The target is 3-dehydroshikimate dehydratase from the PVC group.

Target sequence: MKTGLCSITLRQLDPAKLVSLVRQSGLDAIEWGGDVHVPPGALEVASDVRKMTLDAGLEVSSYGSYWKVVDAAGKPDPFEPVLESAMALGTDTIRIWAGHKPSDAVSASEREAVVDGMRHALDAAKAQGIKLALEFHANTLSDSNAATLDVLNELNHSHLFTYWQPIYWLTDPAYRLAGLQELSDRVLNLHVFHWLFSPGAGSWGDSTNRRPLEEGAADWETYFQVPLDPSCEHYALIEFVRGDDPEQFLRDAAALKAWLPKEKLETVVV

Starting nanobody, numbered sequentially rather than by an antibody scheme: DVQLQASGGGSVQAGGSLRLSCVASQNVSDFDVTGWYRQVPGSQRERVALIIFDLPFYAGSVEGRFTISRDNAKNSIYLQMNNLKPEDSAVYYCRASDSGEYWGQGTQVTVSS

Predicted complex (target, then binder):
Amino acid sequence: MKTGLCSITLRQLDPAKLVSLVRQSGLDAIEWGGDVHVPPGALEVASDVRKMTLDAGLEVSSYGSYWKVVDAAGKPDPFEPVLESAMALGTDTIRIWAGHKPSDAVSASEREAVVDGMRHALDAAKAQGIKLALEFHANTLSDSNAATLDVLNELNHSHLFTYWQPIYWLTDPAYRLAGLQELSDRVLNLHVFHWLFSPGAGSWGDSTNRRPLEEGAADWETYFQVPLDPSCEHYALIEFVRGDDPEQFLRDAAALKAWLPKEKLETVVV
Amino acid sequence: DVQLQASGGGSVQAGGSLRLSCVASQNVSDFDVTGWYRQVPGSQRERVALIIFDLPFYAGSVEGRFTISRDNAKNSIYLQMNNLKPEDSAVYYCRASDSGEYWGQGTQVTVSS
């Protein structure tokens, strides 16, 4: 499994500084975010960012888009700018959001609109050899282990995958691990963090306490033992660090690399 | 056992300049992080400027006015402070970090209006 950084972790850094920091940290790849760093449809930006990334010896793991299938009014949200930006970045993976409502609060017609919109986007992406992966997150159709499986099974598409991350509002380690195990054949990439959850804090950002990644070693060493599909490339991507702090990123990168040591070429003994 | 020796503080009028120096007892290139912090009595120590690997980072309040640098041949870390303001008055501490964390003794900077 290769290592990387979600660029949204350090939105305050321009792409050149972020690439230099990631290269020197010894991580393998960057997921470029589709808001600040690589806005959808900004193809010259996407091409420039790709070049910076590859020239540093890093990979573009994915395009972390904020495409939600439908807009706030329930009308189709255009996918073409997202697809074109991923092509210009030279990645075969787009992270998407399955709508903008909780799976238990969406109406049947709203759910159908999201599923139909994803099917059309999957066909377009497949034509370009590009996979779509669900954000495993609150306020989407993929907001629980069961809800995520329902979407994956309903669409049953060769180019549909999911990301996985420990659900920060459901802190039971057995629930988190069971979800990763159950979804493992369909998991493409992992978002890597260690957050403590404080219920009643207000927004999701207020309800999480971002900790140094090394404090989550016991949990993450268990998660990394779950085998993923060997026919796919998989990335473990740091997403958000304590204090949005570049120094904390350095420490979190060291922890992640310690858990995922690179395979070295063994000398044959004769 | 790493030792850091800070110097170069003093009193200056607003708009003035000072250069802080910090000499390490070992090669400064051995540290992943080197930098400067400051503290006003009764407040937490705050970050001013860091070098992470070879990349400088600055607090927003000092960006464009302060320049951090490193001289590996002299085992030294510098902070050039230009256009000083009364709110820059503090004790300035140098720091170096790898798997451990090391601090200098501090040097007082006083900026009069």

All structures and binding effects described here are computed predictions, and none is an experimental measurement.

## Trial 1: F53T

The first swap puts threonine in place of F53, a CDR2 residue that rests against the target's L21, Q24, S25 and L250. The result is a large predicted loss, and the variant cannot be placed reliably on the target. Threonine is short and partly polar, so it probably cannot span the helical surface that the phenyl ring covers. The starting design remains the parent, the best design so far and the base for the next swap.

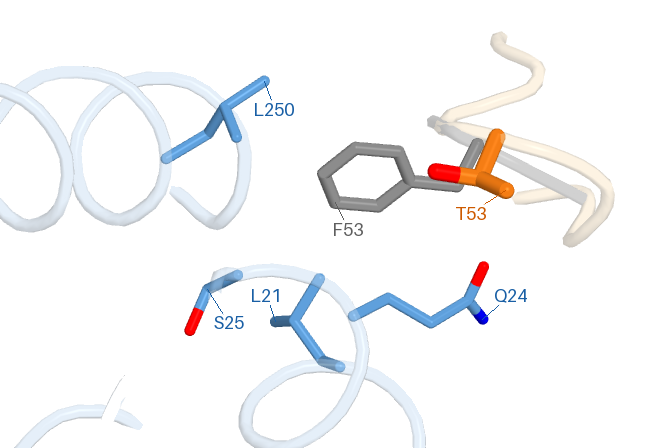
F53T laid onto the parent's pose near target L21, Q24, S25 and L250, with the old side chain gray, the new one orange and target residues blue. Each close-up shows one of several predicted models, with close polar atoms joined by dashes; a bond that most other predictions lack is treated as absent in the text.

## Trial 2: R95Y

R95, in the binder's CDR3, forms a salt bridge with target E247 and here becomes tyrosine. This is expected to hurt badly, and no dependable binding mode emerges. Tyrosine can donate a hydrogen bond, but it has no positive charge to offer the glutamate, which likely accounts for the drop.

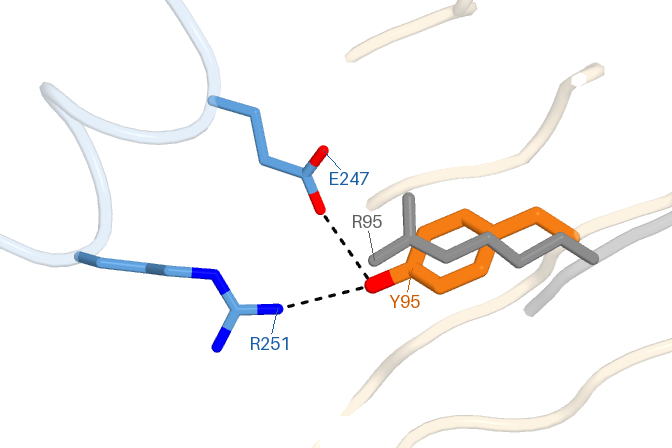
R95Y with target E247 and R251.

## Trial 3: R95P

The same arginine, the partner of target E247, is changed to proline. Again the predicted loss is large and the binder's position is uncertain. Proline may strain the backbone at the base of CDR3, but the simpler explanation is the one it shares with tyrosine: neither can form the salt bridge.

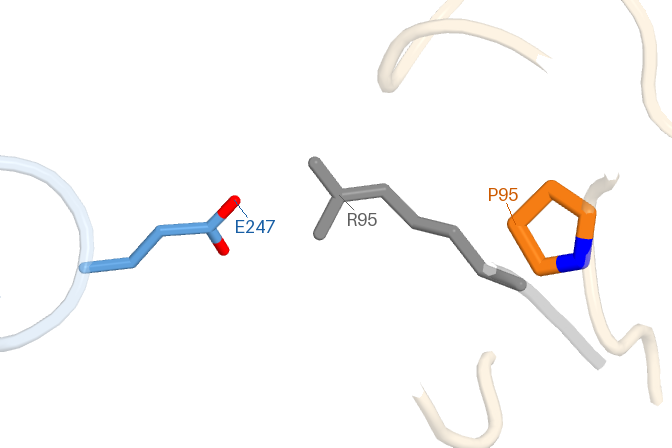
R95P laid onto the parent's pose beside target E247.

## Trial 4: I52K

Lysine replaces I52, a CDR2 residue lying against target P246 and E247. The swap is expected to hurt severely, leaving no well-defined complex. Although lysine could in principle pair with E247, this spot seems to call for a compact nonpolar side chain. A charge enclosed there would have to give up its surrounding water.

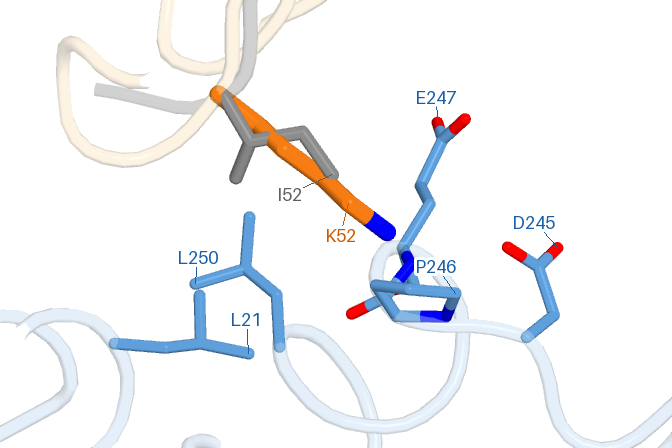
I52K laid onto the parent's pose among target L21, D245, P246, E247 and L250.

## Trial 5: D54S

In CDR2, D54 makes a hydrogen bond with target Q24, and this trial shortens it to serine. A large predicted loss follows, with no trustworthy placement of the binder. Serine can form hydrogen bonds too, but it probably lacks the reach or the charge that aspartate brings to this contact.

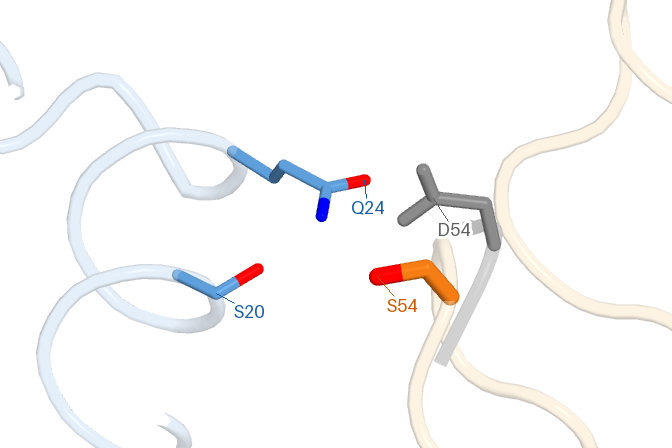
D54S with target S20 and Q24.

## Trial 6: I52E

I52, the binder residue against target P246 and E247, now becomes glutamate. This is also expected to hurt a great deal, and the binding mode is unresolved. Repulsion from the target's D245 and E247 may contribute. Since both charges fare poorly here, however, the likelier common cause is the loss of isoleucine's nonpolar fit.

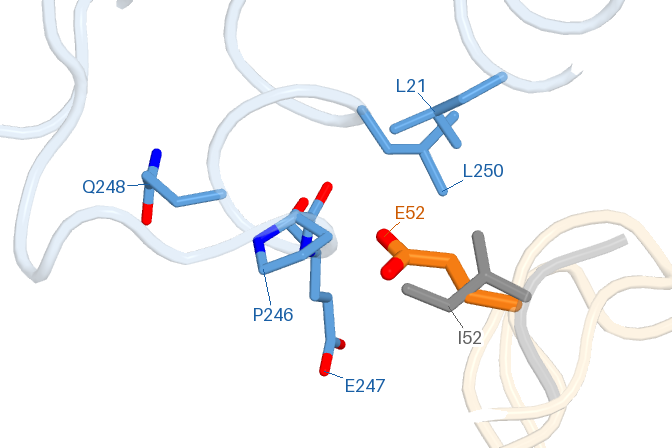
I52E laid onto the parent's pose among target L21, P246, E247, Q248 and L250.

## Trial 7: D32F

Phenylalanine replaces D32, the CDR1 residue that forms a salt bridge with target R251. The predicted loss is large, and the variant finds no reliable position. The swap removes a negative charge and adds a bulky ring, and either could be responsible. The starting design is still the parent.

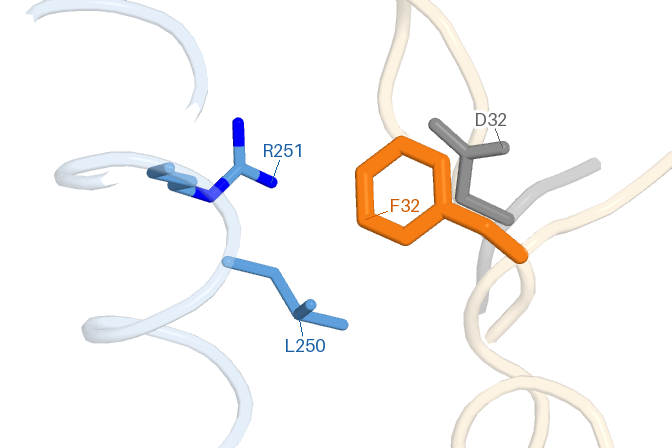
D32F with target L250 and R251.

## Trial 8: S97A

S97 in CDR3 is hydrogen bonded to target R251, and changing it to alanine removes its hydroxyl. The outcome is a predicted gain. A97 only brushes target E247, while the binder's D32 gains packing against target L250. The serine's hydrogen bond appears dispensable, and removing it may let CDR1 settle more closely on the target. The S97A design becomes the parent.

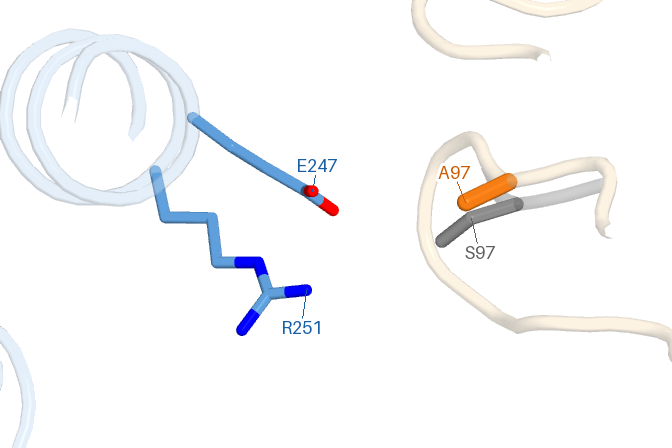
S97A with target E247 and R251.

## Trial 9: D32S

In the new parent, D32 sits against target L250, and this trial makes it serine. The swap is expected to hurt. S32 keeps only faint contact with L250, and the binder's F53 loses its packing on target L21. A smaller, uncharged residue here may loosen the fit enough to affect CDR2 as well.

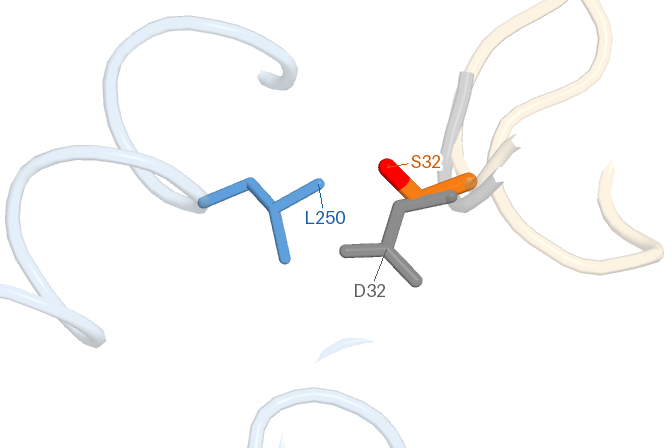
D32S beside target L250.

## Trial 10: L55F

L55, in CDR2, lies against K17, S20 and L21 on a target helix and is enlarged to phenylalanine. That brings a large predicted loss and no convincing bound arrangement. Both side chains are hydrophobic, so shape is the likely issue: a broad, rigid ring may not fit where the branched leucine does.

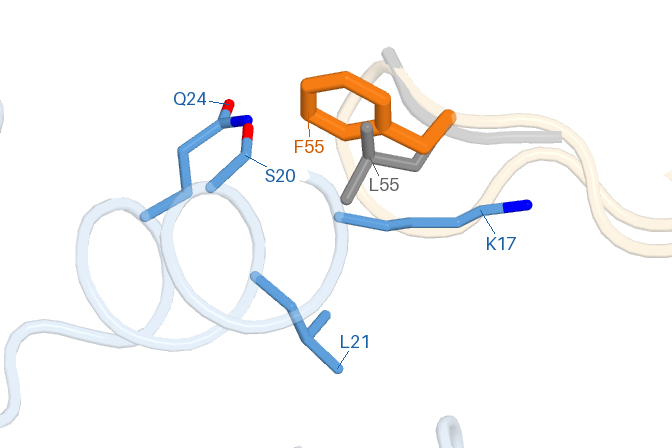
L55F laid onto the parent's pose near target K17, S20, L21 and Q24.

## Trial 11: D98N

D98 in CDR3 has no consistent contact with the target, and asparagine takes its place. This is expected to help. N98 picks up a backbone hydrogen bond with target R251, although such a bond does not directly need the new side chain. Removing the charge might shift the loop or ease the approach to the target's acidic residues, but the contacts leave the reason open. The parent now carries S97A/D98N.

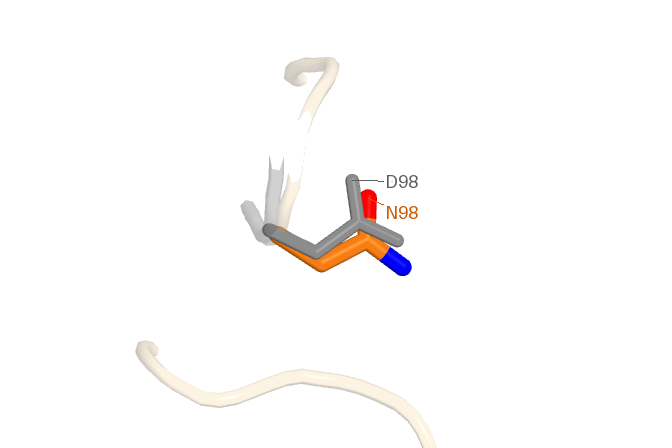
D98N, with no target residue close enough to be drawn.

## Trial 12: I52K

Lysine is tried at position 52 of the updated parent, where isoleucine still rests on target P246 and E247. As in trial 4, the predicted loss is large and the complex is poorly defined. The CDR3 swaps do not appear to relax the preference for a nonpolar residue here.

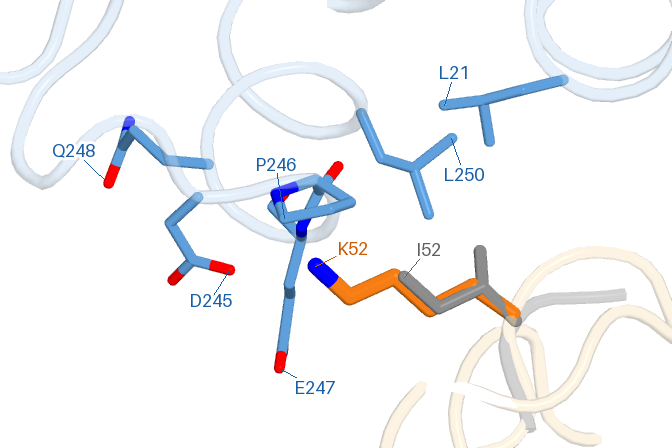
I52K laid onto the parent's pose among target L21, D245, P246, E247, Q248 and L250.

## Trial 13: D54N

D54, the hydrogen bond partner of target Q24, becomes asparagine, which is nearly the same size but neutral. The swap is expected to hurt substantially. N54 still bonds with Q24, so the contacts do not explain the outcome. Together with D54S, it suggests that the carboxylate itself matters, perhaps by making a stronger bond or by supporting the shape of CDR2.

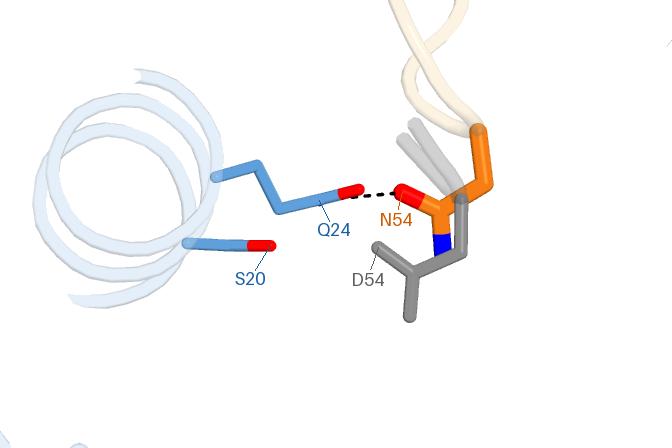
D54N with target S20 and Q24.

## Trial 14: L50F

L50, at the start of CDR2, only grazes target E247 and is replaced by phenylalanine. Here there is a predicted gain. F50 makes similarly light contact, now with target D245, which is too little to account for the improvement. The ring may instead fill space at the edge of the interface or brace nearby binder residues. The parent becomes L50F/S97A/D98N.

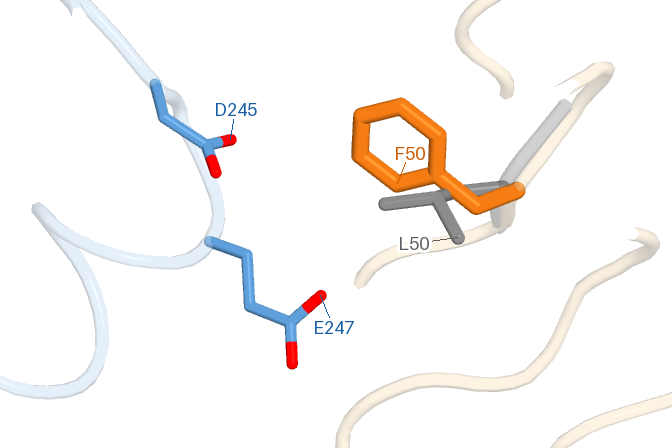
L50F with target D245 and E247.

## Trial 15: D32I

Isoleucine is placed at position 32, where the parent's aspartate lies against target L250. The predicted loss is large. I32 hardly reaches L250, and the binder's F53 no longer packs on target S25. A neighbouring leucine therefore does not make this a hydrophobic site. Phenylalanine, serine and isoleucine all fall short, which points to aspartate's charge near target R251 or its shape, with the bulkier replacements tolerated least.

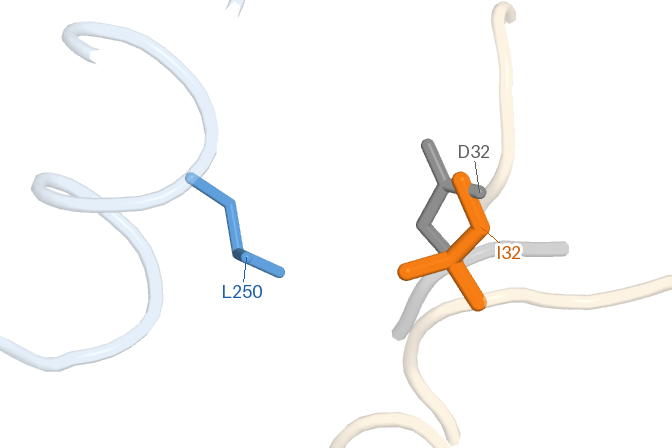
D32I beside target L250.

## Trial 16: D54E

Glutamate keeps the charge of D54, which bonds with target Q24, but extends the side chain by one carbon. The swap is expected to hurt, though less than the neutral replacements did. E54 makes only glancing contact with Q24, and the binder's F53 loses its packing on target S25. The binder's R95 also moves away from the like-charged target R251, but this does not make up the difference. Position 54 seems to need both the charge and the length of aspartate, and the parent is kept.

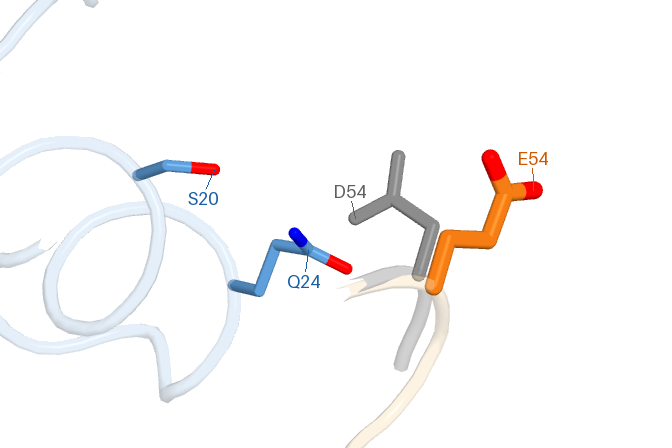
D54E with target S20 and Q24.

## The resulting design

The best design overall is L50F/S97A/D98N. It shows a large predicted gain over the start, and its interface is modelled with confidence. The hydrogen bond from N98 is not among its steady contacts, so that bond is probably marginal.

Final sequence: DVQLQASGGGSVQAGGSLRLSCVASQNVSDFDVTGWYRQVPGSQRERVAFIIFDLPFYAGSVEGRFTISRDNAKNSIYLQMNNLKPEDSAVYYCRAANSGEYWGQGTQVTVSS

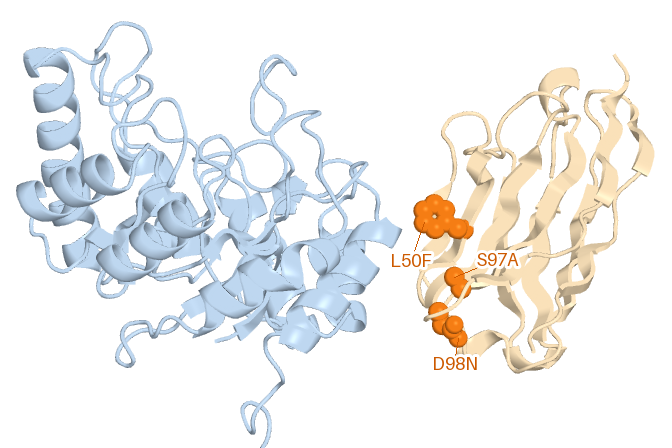
The whole final complex, with the target pale blue, the binder pale orange and the L50F/S97A/D98N side chains as orange spheres.

## What the predictions favor

The predictions favor a nonpolar CDR2 surface fitted closely to the target. Binder position 52 suits a branched hydrophobic residue against target L21, P246 and E247. Position 53 suits an aromatic ring over Q24, S25 and L250, and position 55 suits leucine against S20 and L21. The binder's V33 packs on target E247, F57 covers L13, K17 and P246, and P56 makes a backbone hydrogen bond with K17, although none of these was varied.

Charged residues complete the interface. Arginine is favored at binder position 95 to pair with target E247, alongside the untested framework R47, which bridges to D245 and E247. Aspartate is preferred at 54, facing target Q24, and at 32, next to L250.

The predicted gains come from positions with light or dispensable contacts: phenylalanine at 50, alanine at 97 and asparagine at 98. The changes to avoid are a charge at 52, a small polar residue at 53, a bulky ring at 55, loss of the positive charge at 95, and replacement of the aspartate at 32 or 54, where even the close relatives tried at 54 are expected to hurt.